# Stepwise substitutions in a minibinder against Tfx

The target was the DNA-binding protein Tfx from Methanothermobacter.

Target sequence: MSKKTFLTERQKTVLEMRERGWSQKKIARELKTTRQNVSAIERKAMENIEKSRNTLDFVKFLKSPVRILCRRGDTLDEIIKRLLEESNKEGIHVIHDSITLAFLIREKASHRIVHRVVKSDFEIGVTRDGEIIVDLNS

Starting binder sequence: GYDEQLAIVQEDKDALMRWYAVVDGEFKKQIAEARKAGDKERLARVLAADDKFQGFSNGVYRTIMRTRAAIEEAKRRAENQ

Modelled complex:
Amino acid sequence: MSKKTFLTERQKTVLEMRERGWSQKKIARELKTTRQNVSAIERKAMENIEKSRNTLDFVKFLKSPVRILCRRGDTLDEIIKRLLEESNKEGIHVIHDSITLAFLIREKASHRIVHRVVKSDFEIGVTRDGEIIVDLNS
Amino acid sequence: GYDEQLAIVQEDKDALMRWYAVVDGEFKKQIAEARKAGDKERLARVLAADDKFQGFSNGVYRTIMRTRAAIEEAKRRAENQ
């Protein structure tokens, strides 16, 4: 018996066909429905996947031995310096160099960093394995 | 082979990181100088240029990382045959 997921059976079917390279139009013909309905099913499936990923990331963040609060006015350089210093105190080897961290943090923090400065508060967790999790639940 | 392709991609990543360090350092310097001078127009121009630089460098970084992932996947498939 398959494990329960947040995807409906219709959503799973559409995703499987997309993975085979089928267009939404071809899927609609196969399932005897409209392309618009296939598009809506796929969109909802992708939304459910993203929510599931965010949920798992939040749990990983909560379990992170290092958690850094990034306050409005902090620079990205200060944040990275603190992240590396705190990880070292916990005996954790961060798996990214400081420049890679800059790329990752800017990407994950989205609009919360502008012109190298934190615009609104967020947190960064460092897992036992040295991965980073950016938490935007300010 | 795949290992040679991965080495080439790693060279590209290293080159990006060296280039980024230099240009990023220059933007930090120019931002600090514009702020110290109180030159709001210069600061606005430097910040706009920095935004373009950050966007461009992030795009190159993403391309390199996607290429690496594709090569790693191809290698994994070849090893499973």

All structures and binding outcomes here were predicted by computation, with no affinity measurements behind them.

## Step 1: M17F

M17F replaced a methionine on the binder's first helix that lay against Ile99 and Phe103 of the target.

The predicted effect was positive, and the variant became the parent, the design on which further substitutions were made. Phe17 kept those contacts and also reached the target's Asp97 and Thr100. A broad, rigid ring probably covered this largely nonpolar patch better than a flexible methionine.

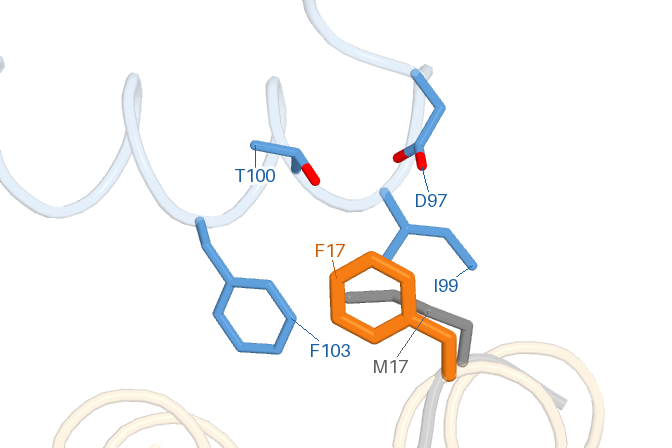
M17F beside target Asp97, Ile99, Thr100 and Phe103, with the old side chain in gray, the new one in orange and target residues in blue. Throughout, dashed lines are the polar contacts of just the one model drawn; a bond that most other predictions lack is treated as absent in the text.

## Step 2: R35D

The binder's Arg35, on helix 1, only grazed the target's Val117. R35D reversed its charge.

The predicted effect was neutral, so the parent was kept. Asp35 made no lasting contact with the target, and a hydrogen bond gained between binder Tyr20 and target Arg106 brought no evident benefit. Position 35 seemed too peripheral for its charge to matter.

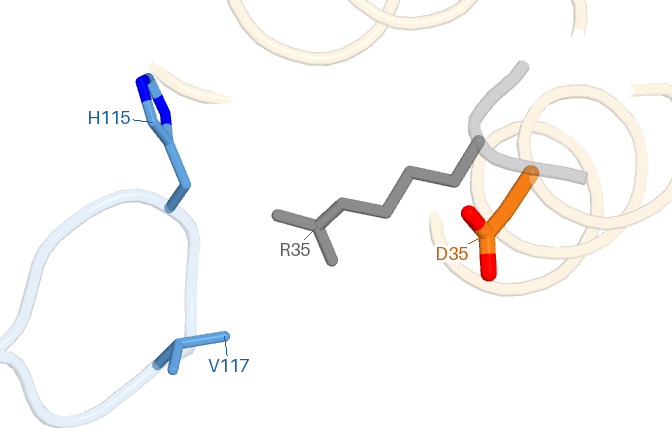
R35D with the target's His115 and Val117.

## Step 3: R35K

R35K exchanged the same arginine, at the fringe of target Val117, for another positively charged residue.

With a neutral predicted effect, this substitution was not retained. Lys35 had no steady partner on the target, which suggested that the arginine's light touch had contributed little.

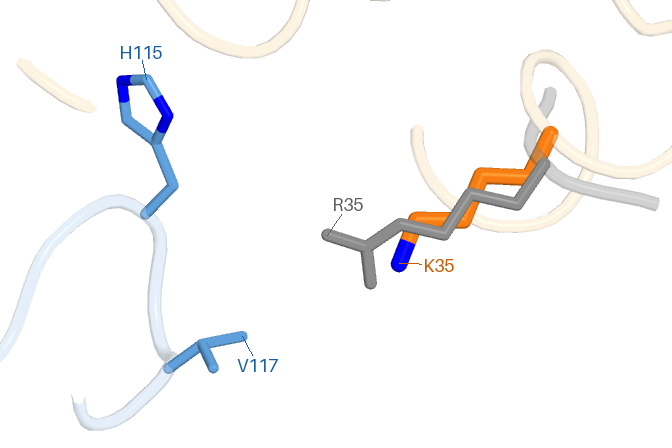
R35K shown with His115 and Val117 of the target.

## Step 4: Y20Q

Tyr20, on binder helix 1, rested against the target's Ile99 and Phe103. Y20Q put a smaller, polar side chain in its place.

The predicted effect was negative, and the tyrosine stayed. Gln20 still met Phe103 but no longer reached Ile99. Nearby, binder Lys28 left target Asp77 for the similarly charged target Arg116, while binder Asp24 gained a backbone hydrogen bond with that arginine. Poorer coverage of Ile99 was a likely cause, perhaps compounded by charge repulsion.

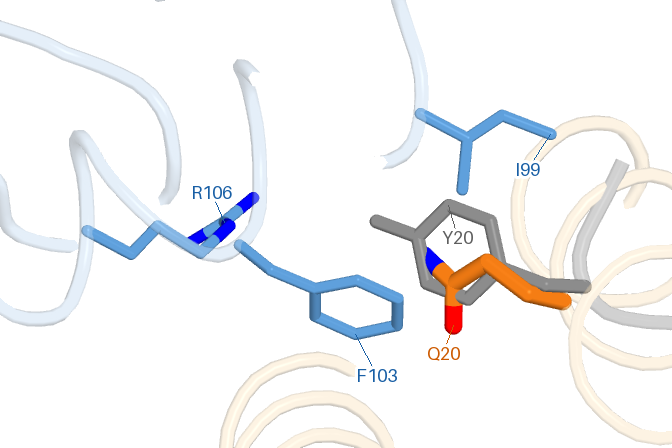
Y20Q among target Ile99, Phe103 and Arg106.

## Step 5: D24N

D24N removed the charge from the binder's Asp24, a helix 1 residue that formed a salt bridge with target Arg116.

The substitution had a negative predicted effect and was dropped. Asn24 held Arg116 by a hydrogen bond instead. On binder helix 2, Leu47, Gln54 and Asn58 lost their packing against target His115, Arg106 and Phe103, respectively. Binder Asp51 and Gln54 settled against His115, and binder Arg76 paired with target Glu19. The cost in this parent may have come from that rearrangement as much as from the missing charge.

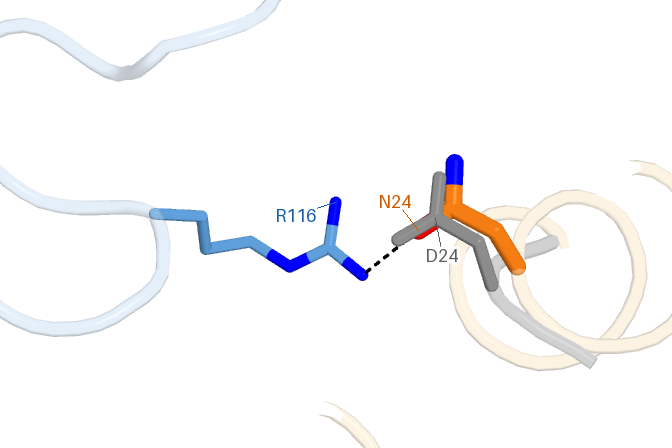
D24N next to the target's Arg116.

## Step 6: D50Q

From helix 2, the binder's Asp50 lay against target Arg116 and formed a salt bridge with it. D50Q introduced a longer, uncharged side chain.

Here the predicted effect was strongly negative, and the parent stood. The variant could not be placed on the target with confidence, so its contacts were unknown. The Asp50 salt bridge may have been an anchor for this end of the interface.

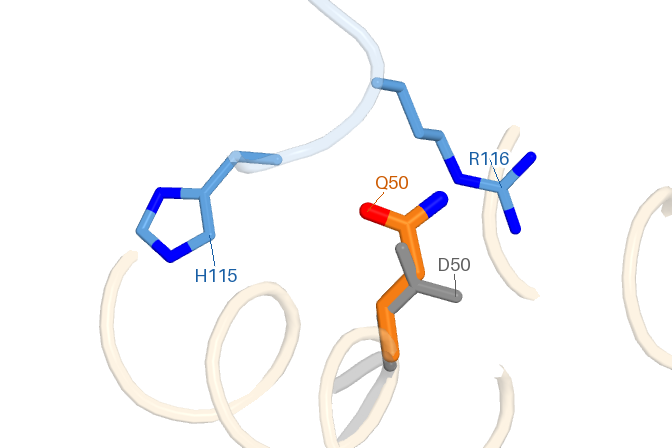
D50Q with target His115 and Arg116, the variant superimposed on the parent's pose.

## Step 7: R35T

R35T placed a short, uncharged residue on binder helix 1, where Arg35 brushed target Val117.

The predicted effect was again neutral, leaving the parent unchanged. Like aspartate and lysine, threonine found no stable contact, consistent with a position outside the working interface.

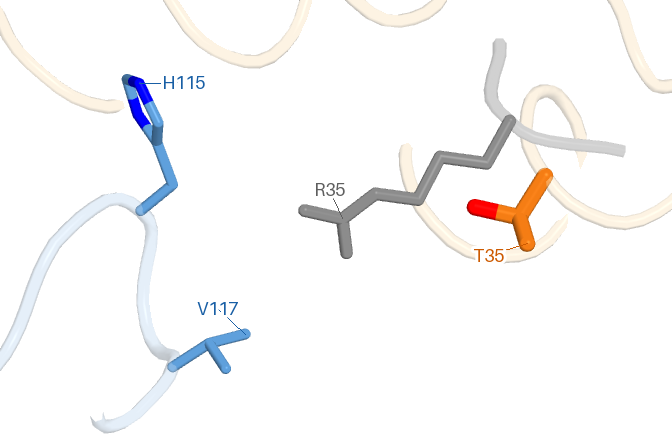
R35T with target residues His115 and Val117.

## Step 8: N58Q

Asn58, on binder helix 2, leaned on the target's Phe103. N58Q lengthened the side chain by a methylene group while preserving its amide.

This step had a positive predicted effect and supplied the new parent. Gln58 stayed against Phe103 and formed hydrogen bonds to that residue's backbone and to target Glu107. The binder's Leu16 also came into contact with Phe103. The extra length probably brought the amide within range of partners that asparagine could not reach.

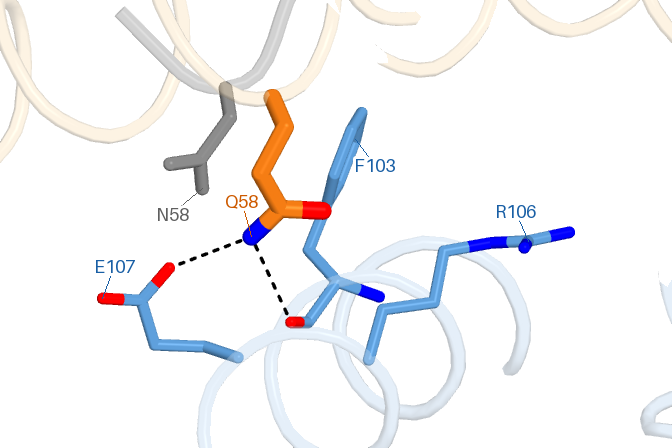
N58Q beside target Phe103, Arg106 and Glu107.

## Step 9: D12I, L16F and G55E

D12I and L16F on binder helix 1 were combined with G55E on helix 2. Of the old residues, only Leu16 consistently touched the target, at Phe103.

Together they had a positive predicted effect, and all three were carried into the new parent. Phe16 lay against Phe103, whereas Ile12 and Glu55 had no steady target contacts. Aromatic packing at position 16 may have helped, as may replacing a flexible glycine within a helix, but no substitution was tested alone to establish its share.

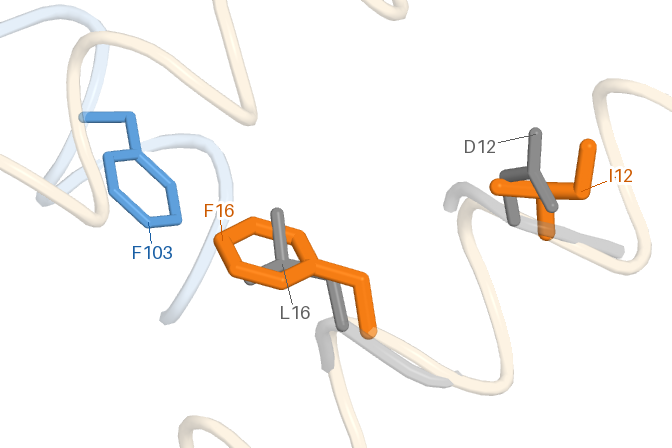
L16F and D12I, with the target's Phe103.

## Step 10: F17V

In this parent, Phe17 on binder helix 1 covered target Ile99, Thr100 and Phe103. F17V swapped it for a small, branched side chain.

The predicted effect was negative, so Phe17 was kept. Val17 reached only Ile99, and added packing between binder Asp51 and target His115 did not make up the difference. Hydrophobicity alone appeared insufficient without the size to span the patch.

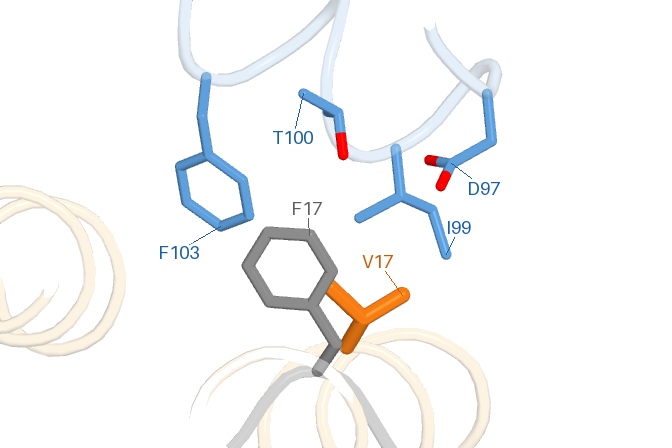
F17V with target Asp97, Ile99, Thr100 and Phe103.

## Step 11: Y20M, D51Y and Q58W

This step combined Y20M on binder helix 1 with D51Y and Q58W on helix 2. Tyr20 had touched target Ile99 and Phe103, and Asp51 had hydrogen-bonded to target His115. Gln58 had rested on Phe103 while bonding to its backbone and to target Glu107.

The predicted effect was negative by a large margin, and none was adopted. The binder shifted on the target. Met20 retained the tyrosine's partners, Tyr51 lay against target Arg116, and Trp58 contacted target Phe103, Arg106 and Glu107 without the glutamine's hydrogen bonds. The binder also lost Leu47's contact with His115, Asp50's salt bridge to Arg116 and Gln54's hydrogen bond to Arg106. The bulky rings may have displaced this polar network, although the individual effects could not be separated.

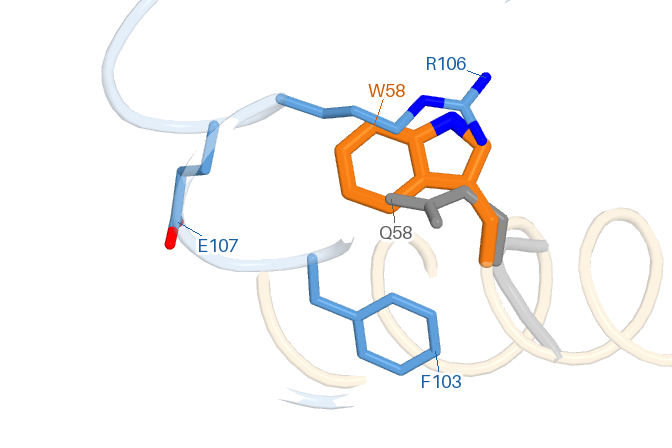
Q58W with target Phe103, Arg106 and Glu107, the parent binder overlaid on the new pose.

## Step 12: D24N

D24N was made again, now in the parent carrying the substitutions from steps 8 and 9. Asp24 on binder helix 1 still formed its salt bridge with target Arg116.

This time the predicted effect was neutral, and the parent remained. Asn24 hydrogen-bonded to Arg116, and binder Lys28 no longer sat near that arginine's positive charge. Reduced repulsion may have offset the lost salt bridge. The contrast with step 5 suggested that the value of this charge depended on the surrounding interface.

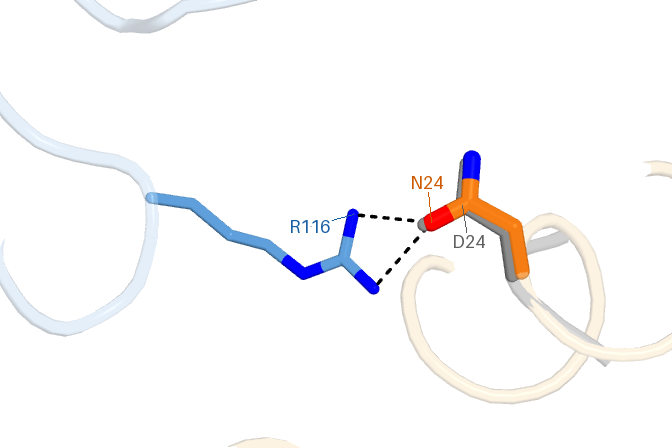
D24N and the target's Arg116.

## Step 13: F17R, I31R and L47E

F17R and I31R on binder helix 1, with L47E on helix 2, turned hydrophobic residues into charged ones. Phe17 had covered target Ile99, Thr100 and Phe103, Ile31 had skimmed target Arg116, and Leu47 had rested on target His115.

The combination was discarded, its predicted effect being negative. Arg17 formed a salt bridge with target Asp97 but kept only Ile99 of the ring's partners. Arg31 brought positive charge close to Arg116, and Glu47 made no steady contact. Elsewhere, binder Tyr20 gained a hydrogen bond to target Arg106, binder Gln54 lost its packing there, and both Gln54 and binder Asp51 lay against His115. Lost nonpolar contact and added repulsion plausibly outweighed the gains.

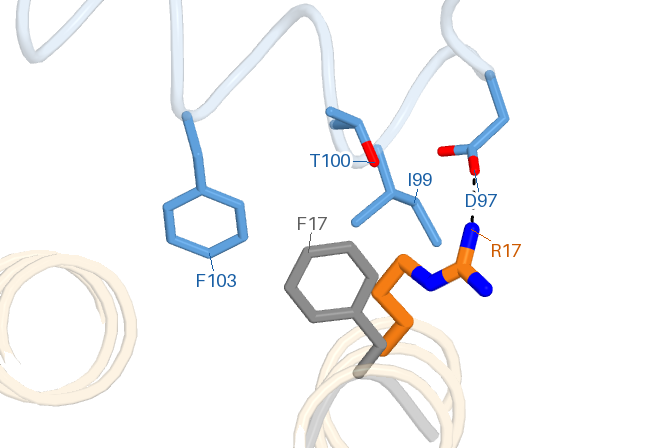
F17R among the target's Asp97, Ile99, Thr100 and Phe103.

## Step 14: Y20L

Y20L put an aliphatic residue on binder helix 1, where Tyr20 met target Ile99 and Phe103.

The predicted effect was negative, and the parent was retained. Leu20 touched only Phe103. Binder Ala21 met Ile99, but binder Phe17 lost it. The hydrogen bonds from binder Gln54 to target Arg106 and from binder Gln58 to the Phe103 backbone disappeared, while binder Asp50 and Asp51 formed salt bridges with Arg106. Like glutamine, leucine seemed unable to span Ile99 and Phe103.

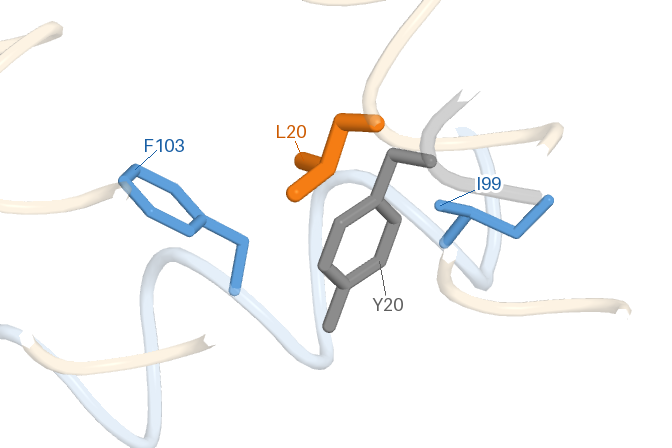
Y20L beside target Ile99 and Phe103.

## Step 15: F16L, F17D and E55A

F16L and F17D altered binder helix 1, and E55A altered helix 2. Both phenylalanines had touched target Phe103, with Phe17 also covering Ile99 and Thr100. Glu55 had no regular target partner.

A negative predicted effect left the parent in place. Leu16 and Ala55 made no stable contact. Asp17 touched Ile99 but sat near the negatively charged target Asp97. Binder Lys13 paired with Asp97, and binder Tyr61 reached Ile99. Removing the rings from Phe103 and bringing like charges together were both plausible costs.

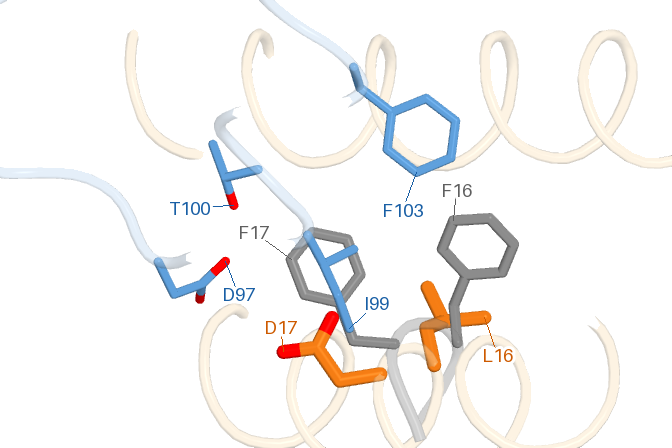
F17D and F16L with target Asp97, Ile99, Thr100 and Phe103.

## Step 16: R77H

The binder's Arg77, near the end of helix 2, made only glancing contact with target Arg18 and Glu19. R77H replaced it with a shorter, mostly uncharged residue.

The predicted effect was neutral, and the arginine stayed. His77 had no persistent target contact, while binder Lys28 gained packing against the target's Asp77. The original contact was probably too marginal to matter.

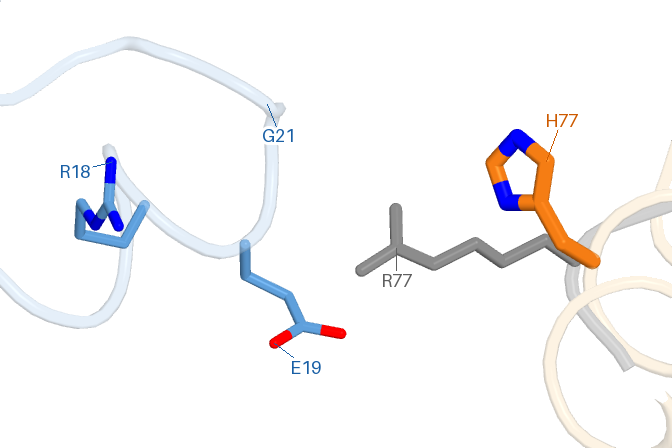
R77H with the target's Arg18, Glu19 and Gly21.

## Step 17: A69Q

A69Q enlarged an alanine on binder helix 2 that had no steady contact with the target.

This too was neutral in its predicted effect and was not carried forward. Gln69 likewise found no partner, presumably because it lay too far from the target surface.

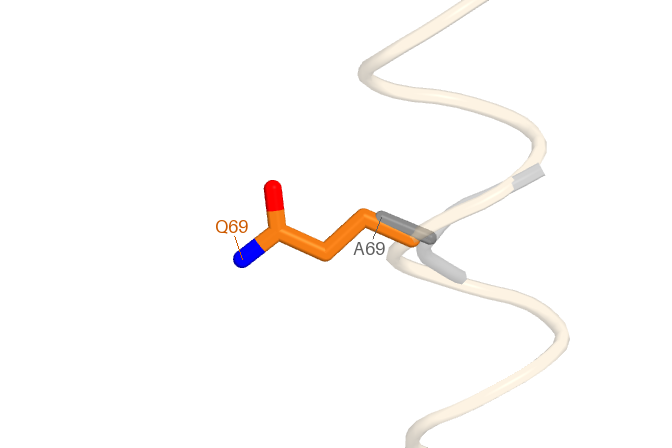
A69Q, with no target residue near enough to be drawn.

## Step 18: S57V, Q58M and Y61I

S57V, Q58M and Y61I changed binder helix 2 residues that all touched target Phe103. Gln58 also supplied hydrogen bonds to the Phe103 backbone and target Glu107.

The predicted effect was negative, so the parent was kept. Val57 lost steady contact, Ile61 stayed on Phe103, and Met58 lay against target Phe103, Arg106 and Glu107 without hydrogen bonds. Binder Arg62 and Met65 moved onto Phe103, but binder Phe16, Phe17 and Tyr20 all lost it. The combination apparently traded directional bonds and aromatic contacts for less suitable packing, though no single substitution could be blamed.

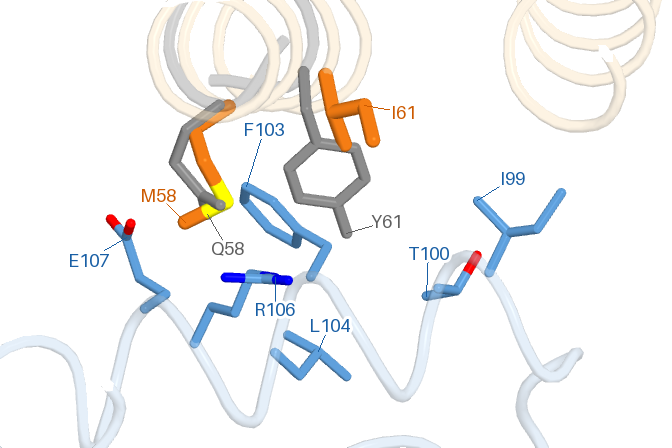
Q58M and Y61I with target Ile99, Thr100, Phe103, Leu104, Arg106 and Glu107.

## Final design

The best design was the parent established in step 9, carrying D12I, L16F, M17F, G55E and N58Q. Its predicted binding was far better than that of the starting design, and its interface was modelled with confidence.

Final binder sequence: GYDEQLAIVQEIKDAFFRWYAVVDGEFKKQIAEARKAGDKERLARVLAADDKFQEFSQGVYRTIMRTRAAIEEAKRRAENQ

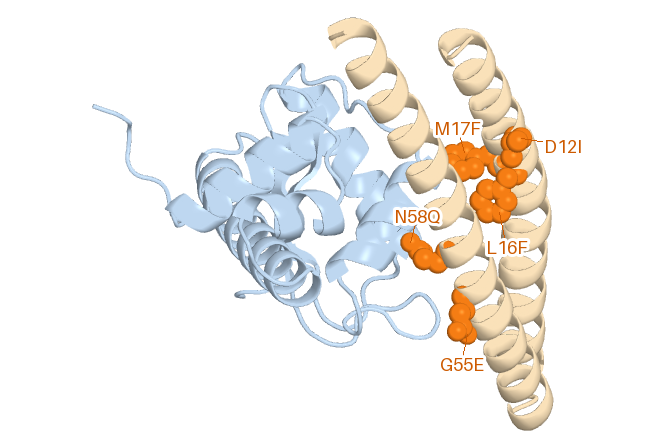
The whole final complex, with the target in pale blue, the binder in pale orange and side chains that differ from the start as orange spheres.

## What the predictions favored against Tfx

The predictions favored aromatic coverage of the target's Ile99, Thr100 and Phe103. Phenylalanine did better than methionine or valine at binder position 17, and tyrosine did better than glutamine or leucine at position 20. Binder Phe16, Ser57 and Tyr61 also surrounded Phe103, although these positions were changed only in combinations.

Beside that patch, the preference was for polar side chains of suitable reach and charge. The clearest cases were binder Gln58, bonded to the target's Phe103 backbone and Glu107, and binder Asp50, paired with target Arg116. Binder Asp24 mattered in one parent but was replaceable in another. The final model also placed binder Leu47 and Asp51 at target His115, binder Gln54 at target Arg106 and binder Arg62 at target Glu107, none of them tested singly.

Substitutions at binder positions 35, 69 and 77 offered no predicted gain. The changes to avoid were shrinking the rings at positions 17 and 20 and replacing Asp50 with glutamine. Combinations that put a charge at position 17, or exchanged Gln58 for a hydrophobic residue, were also disfavored, even when they created new contacts.